User: The target is a bacterial acyl carrier protein, whose surface mixes exposed hydrophobic side chains with acidic groups, serines and bare backbone. How does a nanobody cover the greasy parts without leaving polar groups buried and unpaired?

Target: MVQERLERVFQEIFSDHALVVSDTTTADDVPGWDSLAHINLIYALETEFDVRIPDERLASFANVGELRACIEELSGAR

Starting nanobody: QVQLVESGGGMVQPGGSLRLSCAASGFTISDYDMSWVRRAPGKGPEWVSDINGKGGSTYYADSVKGRFTISRDNAKNTLYLQMNSLKPEDTALYYCVKWDFSRGRITLSWGQGTQVTVSS

In silico complex, binder last:
């Protein structure tokens, strides 16, 4: 499932195997979510799901739910 | 209205230098964290360098440390990346990025990118 794969990527990027994310998780909820972490996260998500996220889709998101929806649209996965 | 326009890319031989510029409008660059991010062909985005809005501290990826210098000219509202000792692996589309981390939301603005090609 996309959510499980997405969560594993988050756990790897933030070095926290107990990290849980939900659709309402924001950057304030995850310690260390800065510009470097964000770019690393995008790279890792593109690799995990074999997608290219267009720059305009990266322009703004309020939470992990918006990111998950973007990944589902681009990959066709659920 | 935020706009970022990158320029200064081109073809250069290994060992050469280029200076990238990013003309910003619609905001004051010294108020925000600004980055250079690059995408090599067929690859995901790679963070290259940051300049912090507060205090102007600079940060670099290990792959470019000692070769690249990020700077800004507040009077011209322009961000720069001086690239020296260029290598073929530096070939990429280089983007200027404005960051906004307000209230848990991540908002970023990209320019269109400027192509850097390092080859003999």
């Amino acid at each position: 499932m996309v959510q499980e794969r997405l969560e594993r990527v988050f756990q790897e990027i933030f070095s926290d195997h107990a990290l849980v994310v939900s659709d309402t998780t924001t950057a304030d909820d995850v310690p260390g979510w800065d510009s470097l972490a964000h770019i690393n996260l995008i790279y890792a998500l593109e690799t995990e799901f074999d997608v290219r996220i267009p720059d305009e889709r990266l322009a703004s998101f309020a939470n992990v739910g918006e990111l998950r929806a973007c990944i589902e649209e681009l990959s066709g996965a659920r | 209205q935020v706009q970022l326009v990158e320029s200064g890319g081109g073809m250069v031989q290994p060992g050469g230098s280029l200076r990238l510029s990013c003309a910003a409008s619609g905001f004051t660059i010294s108020d925000y964290d600004m980055s250079w991010v690059r995408r090599a062909p067929g690859k995901g985005p790679e963070w290259v360098s940051d300049i912090n809005g507060k205090g102007g501290s600079t940060y670099y990826a290990d792959s470019v440390k000692g070769r690249f210098t990020i700077s800004r000219d507040n009077a011209k509202n322009t961000l720069y990346l001086q690239m020296n000792s260029l290598k073929p692996e530096d070939t990429a589309l280089y983007y200027c990025v404005k960051w906004d981390f307000s209230r848990g939301r991540i908002t970023l603005s990209w320019g269109q990118g400027t192509q850097v090609t390092v080859s003999s």

Expert: It has to balance packing against hydrogen bonding. In the starting design, the framework lies over the target helix bearing I39, while CDR3 reaches the target loops around W33 and F61. All structures and binding changes here are computed predictions, not experimental observations. Numbering runs sequentially along each chain, not by an antibody scheme.

User: The first round is T107E, in CDR3. What happens?

Expert: Predicted binding is essentially unchanged, so the starting design remains the running best. The threonine rests against target S60 and hydrogen-bonds to it, whereas glutamate only grazes target A59 and S60. Binder L108 gains packing on target A59 as binder R105 loses it on target F61. Either the changes offset each other or the threonine's hydrogen bond contributes little.

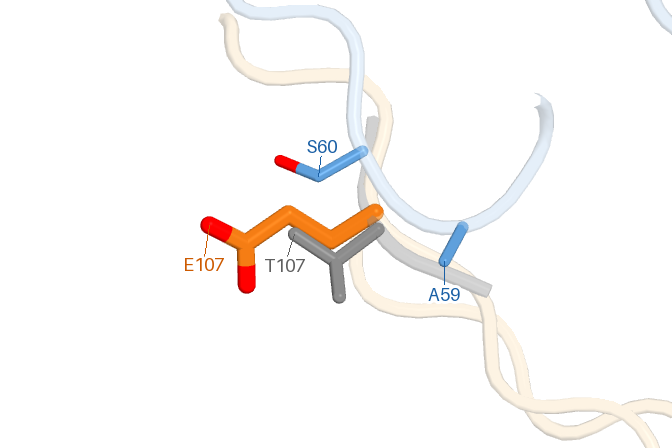
T107E beside target A59 and S60, with the old side chain gray, the new one orange and target residues blue. In every panel, a dashed line is a polar contact in that particular model; a bond that most other predictions lack is treated as absent in the text.

User: What about F101A, also in CDR3?

Expert: It is predicted to weaken binding. The phenyl ring lies against target D34 and S35, but alanine leaves them and only brushes target D28. The pose shifts, bringing binder D33 to target S35, taking binder V37 off target I39, and moving the salt bridge of binder R39 from target E46 to D55. The ring may help set how the whole nanobody sits.

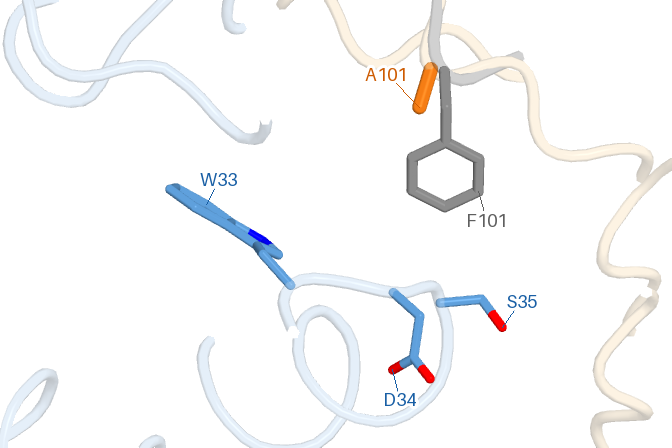
F101A with target W33, D34 and S35.

User: And F101Y, which adds a hydroxyl to the ring?

Expert: Tyrosine is predicted to destabilize the complex. It still meets target D34, but trades packing on target S35 for a hydrogen bond to that residue's backbone. Elsewhere, binder R39 and Y95 gain polar contacts with target D55, and binder L108 moves from target L58 to H38. The new bonds may not repay the altered packing and the cost of stripping water from the hydroxyl.

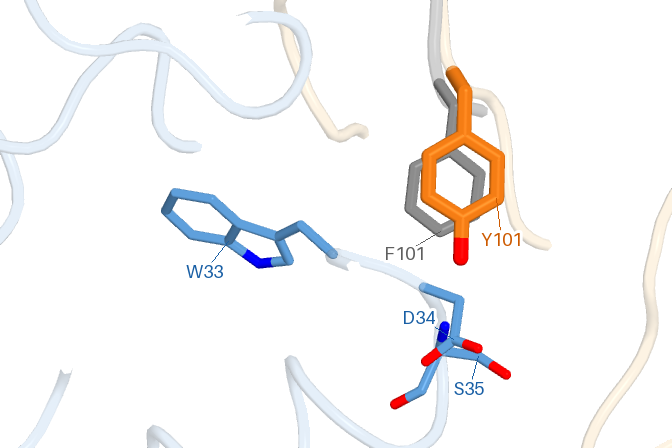
F101Y near target W33, D34 and S35.

User: How does G104M, further along CDR3, fare?

Expert: This mutation is predicted to weaken binding greatly. The glycine's backbone hydrogen-bonds to target D28 and to the backbone of target A27. With methionine, no reliable bound arrangement emerges. Such a close backbone approach probably leaves no room for a long side chain, or needs a bend that glycine makes most easily.

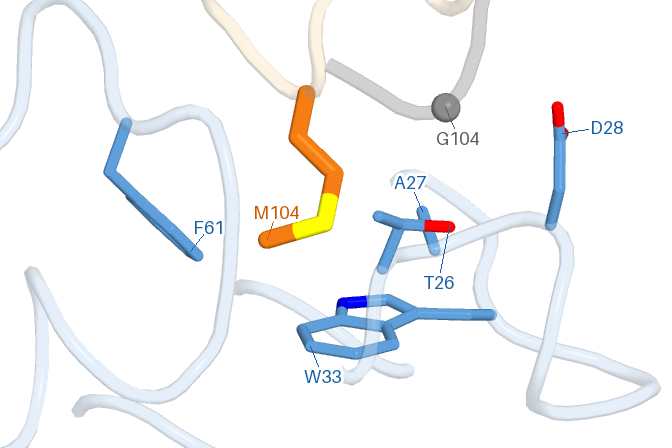
G104M laid onto the earlier design's pose, with target T26, A27, D28, W33 and F61.

User: What does F101L do?

Expert: Leucine is predicted to weaken binding. It keeps contact with target D34 but not target S35, which binder D33 now engages. As with alanine, binder V37 leaves target I39 and binder R39 swaps target E46 for D55. Hydrophobicity alone does not seem to replace the flat ring.

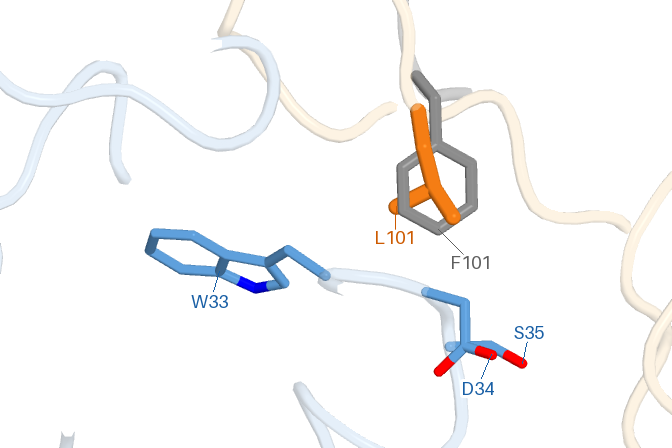
F101L alongside target W33, D34 and S35.

User: And S35Y, in the binder's CDR1?

Expert: It is predicted to destabilize the complex severely. Binder S35 only skims the target's own S35, and the tyrosine variant cannot be placed with confidence. A likely reason is crowding, since a residue that makes little contact may still have little space around it.

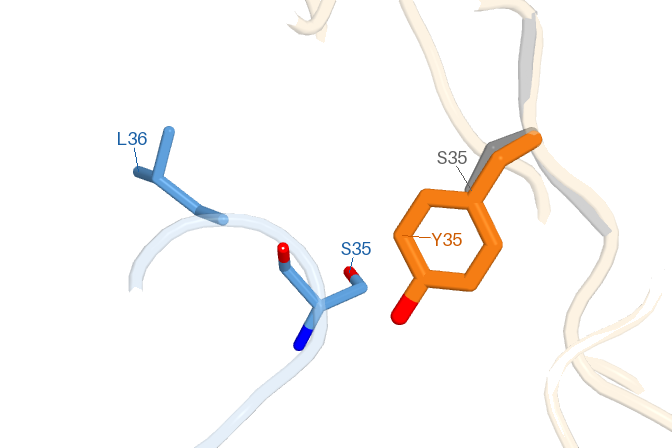
Binder S35Y with target S35 and L36.

User: What comes of F101I?

Expert: Isoleucine is predicted to destabilize the complex. Like leucine, it holds target D34 and gives up target S35 to binder D33. The pose moves, with binder V37 losing target I39, and binder R39 leaving target E46 and R52 for D55. A branched aliphatic side chain apparently fits this spot less well than phenylalanine.

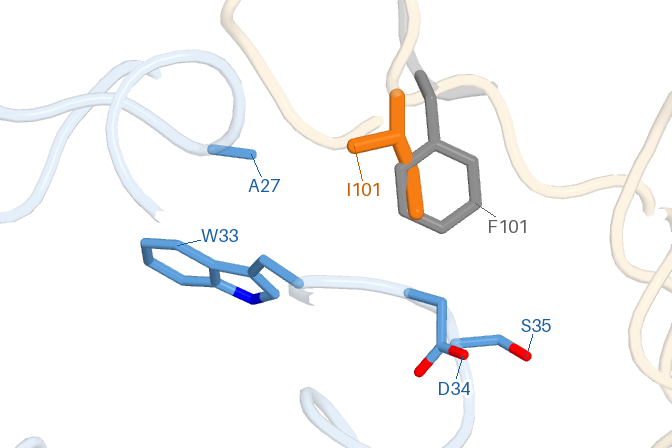
F101I with target A27, W33, D34 and S35.

User: How about F101D?

Expert: Aspartate is predicted to weaken binding drastically. Where the ring covered target D34 and S35, there is now no dependable pose to inspect. The mutation removes nonpolar surface and would put a negative charge beside target D34, so repulsion plausibly adds to the lost packing.

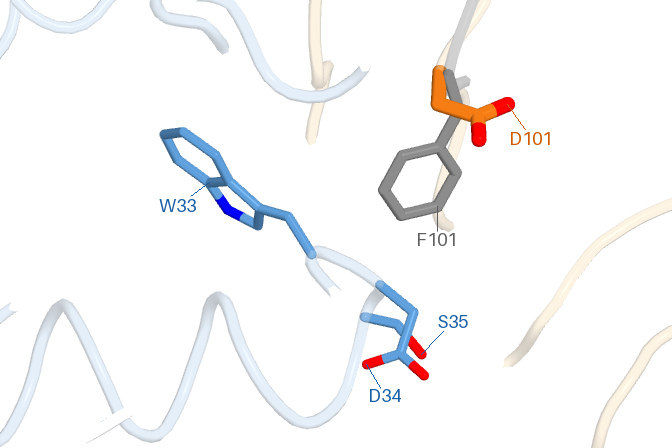
F101D next to target W33, D34 and S35.

User: What is the outcome of I106T, in CDR3?

Expert: It is predicted to destabilize the complex greatly, and the starting design is still the running best. Isoleucine nestles among target A27, W33 and H38 while its backbone pairs with that of target F61. The threonine variant has no trustworthy pose, perhaps because a hydroxyl is costly to bury among those largely nonpolar surfaces.

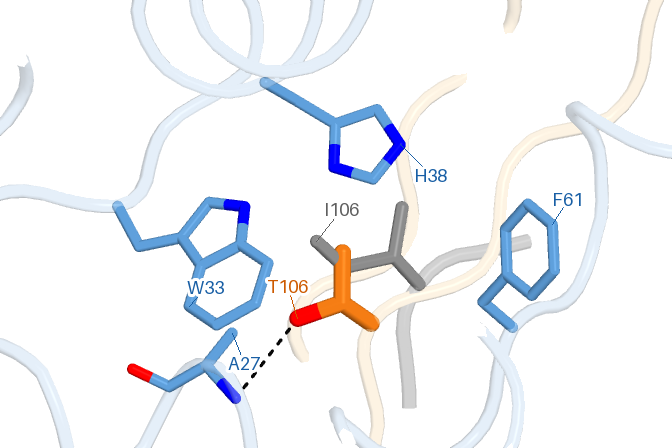
I106T among target A27, W33, H38 and F61.

User: And I106V?

Expert: Valine is predicted to strengthen binding, and this design becomes the running best. It lets go of target A27 but keeps target W33, H38 and the backbone bond to F61. Binder F101 shifts its packing from target S35 to W33, so the smaller residue may let the loop settle better. Valine and threonine have nearly the same shape, which points to polarity as threonine's problem.

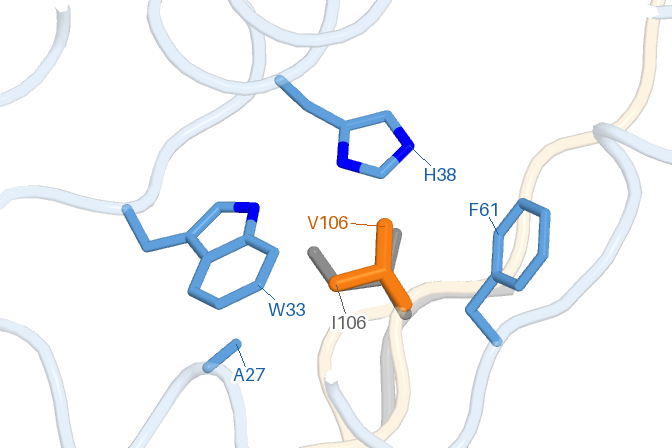
I106V among target A27, W33, H38 and F61.

User: With I106V carried forward, what does G104R do?

Expert: Arginine is predicted to weaken binding sharply. The glycine's backbone bonds to target A27 and D28 give way to a complex too uncertain to read. Although arginine could in principle pair with target D28, it fares like methionine, suggesting that space or backbone shape matters more here than charge.

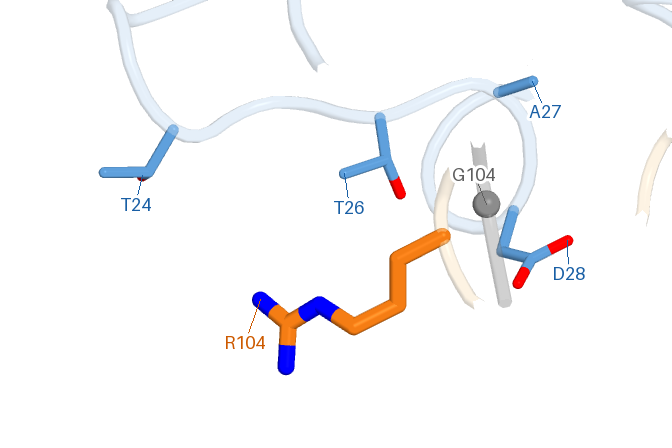
G104R with target T24, T26, A27 and D28.

User: What about W99L, near the start of CDR3?

Expert: That is predicted to destabilize the complex substantially. Tryptophan spans target S35, H38 and I39, while leucine reaches only S35. Despite some new contacts elsewhere, packing also disappears between binder P45 and target I39, binder V106 and target W33, and binder L108 and target L58. The broad indole seems to support the hydrophobic contacts around it.

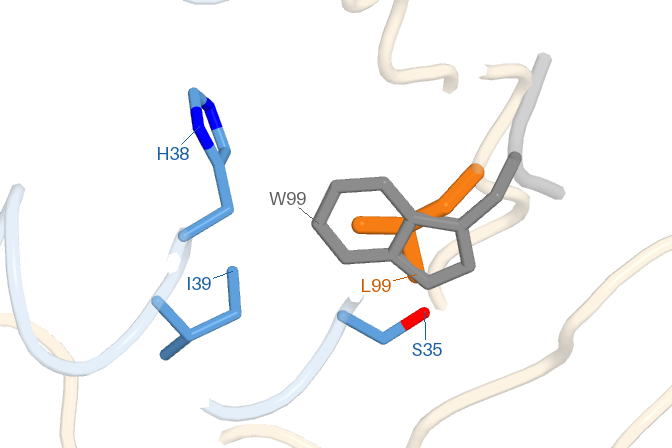
W99L facing target S35, H38 and I39.

User: How does D33E, in CDR1, turn out?

Expert: It is predicted to stabilize the complex and joins I106V in the running best. Aspartate has no lasting target contact, whereas glutamate hydrogen-bonds to target S35. Binder F101 also returns from target W33 to S35. The extra methylene probably lets the carboxylate reach the serine without disturbing the rest of the interface.

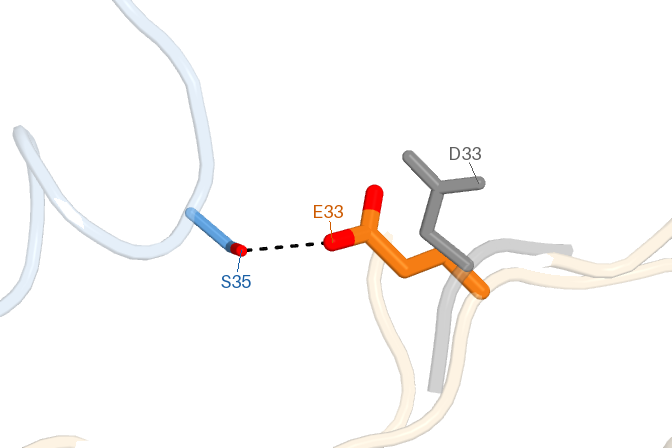
Binder D33E with target S35.

User: And L108T, toward the end of CDR3?

Expert: Threonine is predicted to strengthen binding, making D33E/I106V/L108T the running best. Leucine's packing against target L58 is replaced by a hydrogen bond to that residue's backbone, and the backbone pairing with target A59 persists. Binder W110 gains contact with target I39, while binder R105 and T107 lose packing on target F61 and S60, respectively. A polar group likely suits this position because it finds a partner.

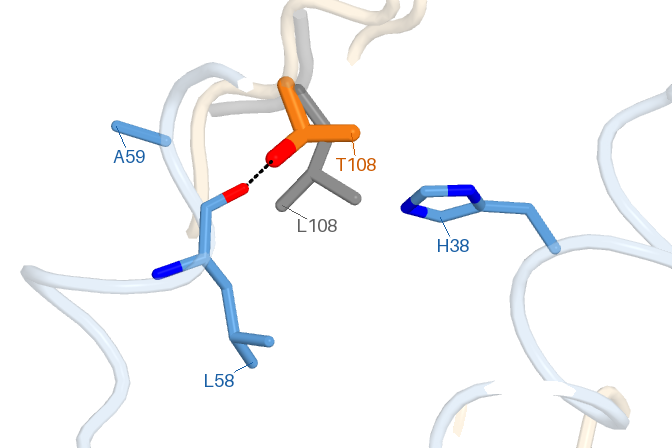
L108T beside target H38, L58 and A59.

User: What happens with W99N on that design?

Expert: The mutation is predicted to weaken binding by a wide margin. Asparagine hardly reaches target S35 and abandons target H38 and I39, and binder W47 loses its hold on target S35. New packing by binder F101 and V106 does not compensate. With both a nonpolar and a polar replacement faring badly, tryptophan's size and shape look important.

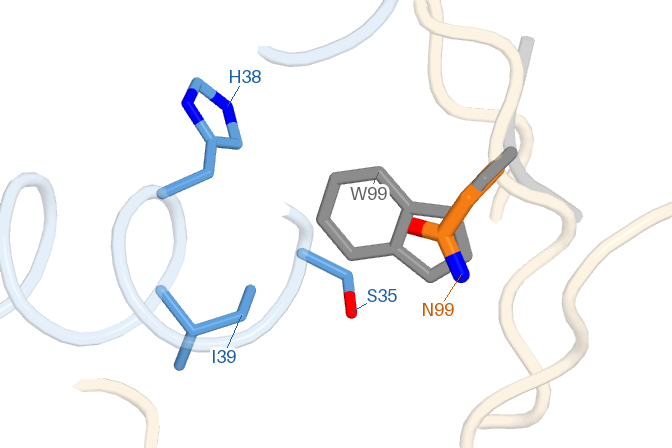
W99N facing target S35, H38 and I39.

User: What about S102T, in CDR3?

Expert: Predicted stability stays about level, and the serine is retained. Neither residue makes a persistent target contact, so the added methyl group presumably has little to affect.

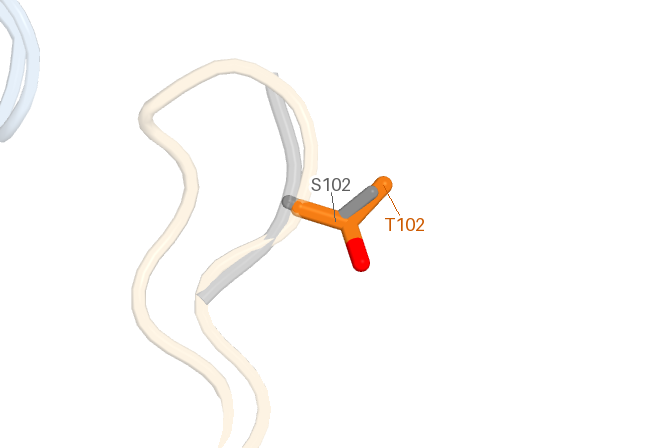
S102T, with no target residue close enough to be drawn.

User: And R105K, in the same loop?

Expert: No appreciable change in binding is predicted, so the running best keeps arginine. Lysine preserves the hydrogen bond to target S60 and the contact with target A62. The salt bridge to target E66 goes, as does the bond from binder T107 to target S60. Neither appears essential, possibly because water competes for these polar groups.

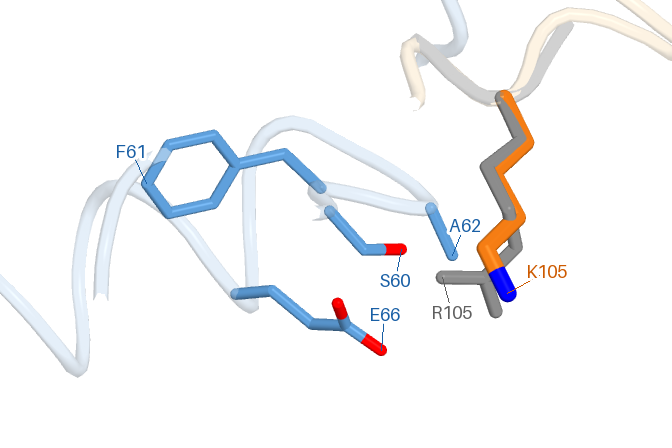
R105K with target S60, F61, A62 and E66.

User: How does R103P, also in CDR3, fare?

Expert: Proline is predicted to destabilize the complex and is not kept. Both residues merely graze target D28, but neighboring binder G104 loses its backbone bond to target A27, and binder F101 comes off target W33. Proline's constrained backbone probably bends the loop away from its preferred shape.

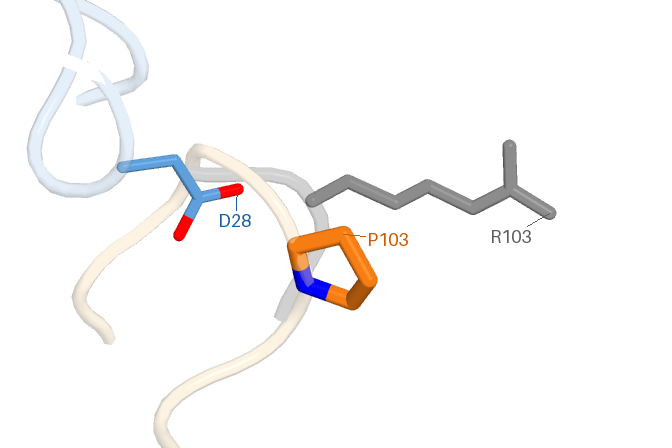
R103P near target D28.

User: Which design is best overall, and what does this target want from a binder?

Expert: The best is D33E/I106V/L108T, which is predicted to strengthen binding greatly over the start and has a confidently modelled interface.

Final nanobody: QVQLVESGGGMVQPGGSLRLSCAASGFTISDYEMSWVRRAPGKGPEWVSDINGKGGSTYYADSVKGRFTISRDNAKNTLYLQMNSLKPEDTALYYCVKWDFSRGRVTTSWGQGTQVTVSS

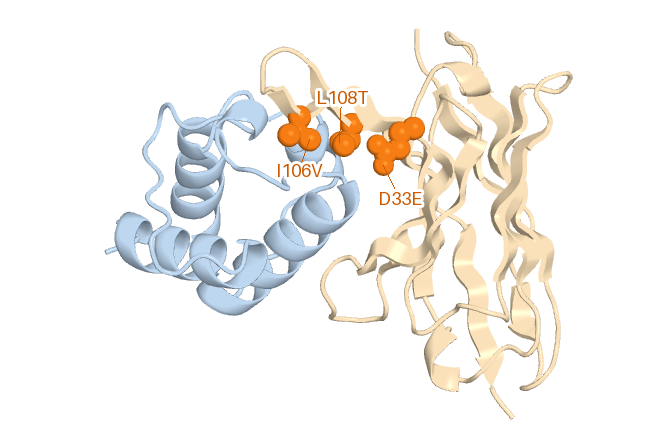
The whole final complex, with the target pale blue, the binder pale orange and side chains that differ from the start as orange spheres.

The predictions favor a hydrophobic cover over target I39, supplied by binder W99 together with framework V37, P45, W47 and W110, although those framework positions are not varied here. In CDR3, they favor tryptophan at 99, phenylalanine at 101, glycine at 104 and a compact nonpolar valine at 106, with the loop's backbone bonded to target A27, A59 and F61.

Polar side chains are favored where they reach a partner, as binder E33 does with target S35 and binder T108 with the backbone of target L58. Binder positions 102, 105 and 107 each tolerate the one substitution tried. On the binder, the predictions argue against shrinking W99, replacing F101 (especially with an acid), adding bulk at 35 or 104, placing a hydroxyl at 106, or putting proline at 103.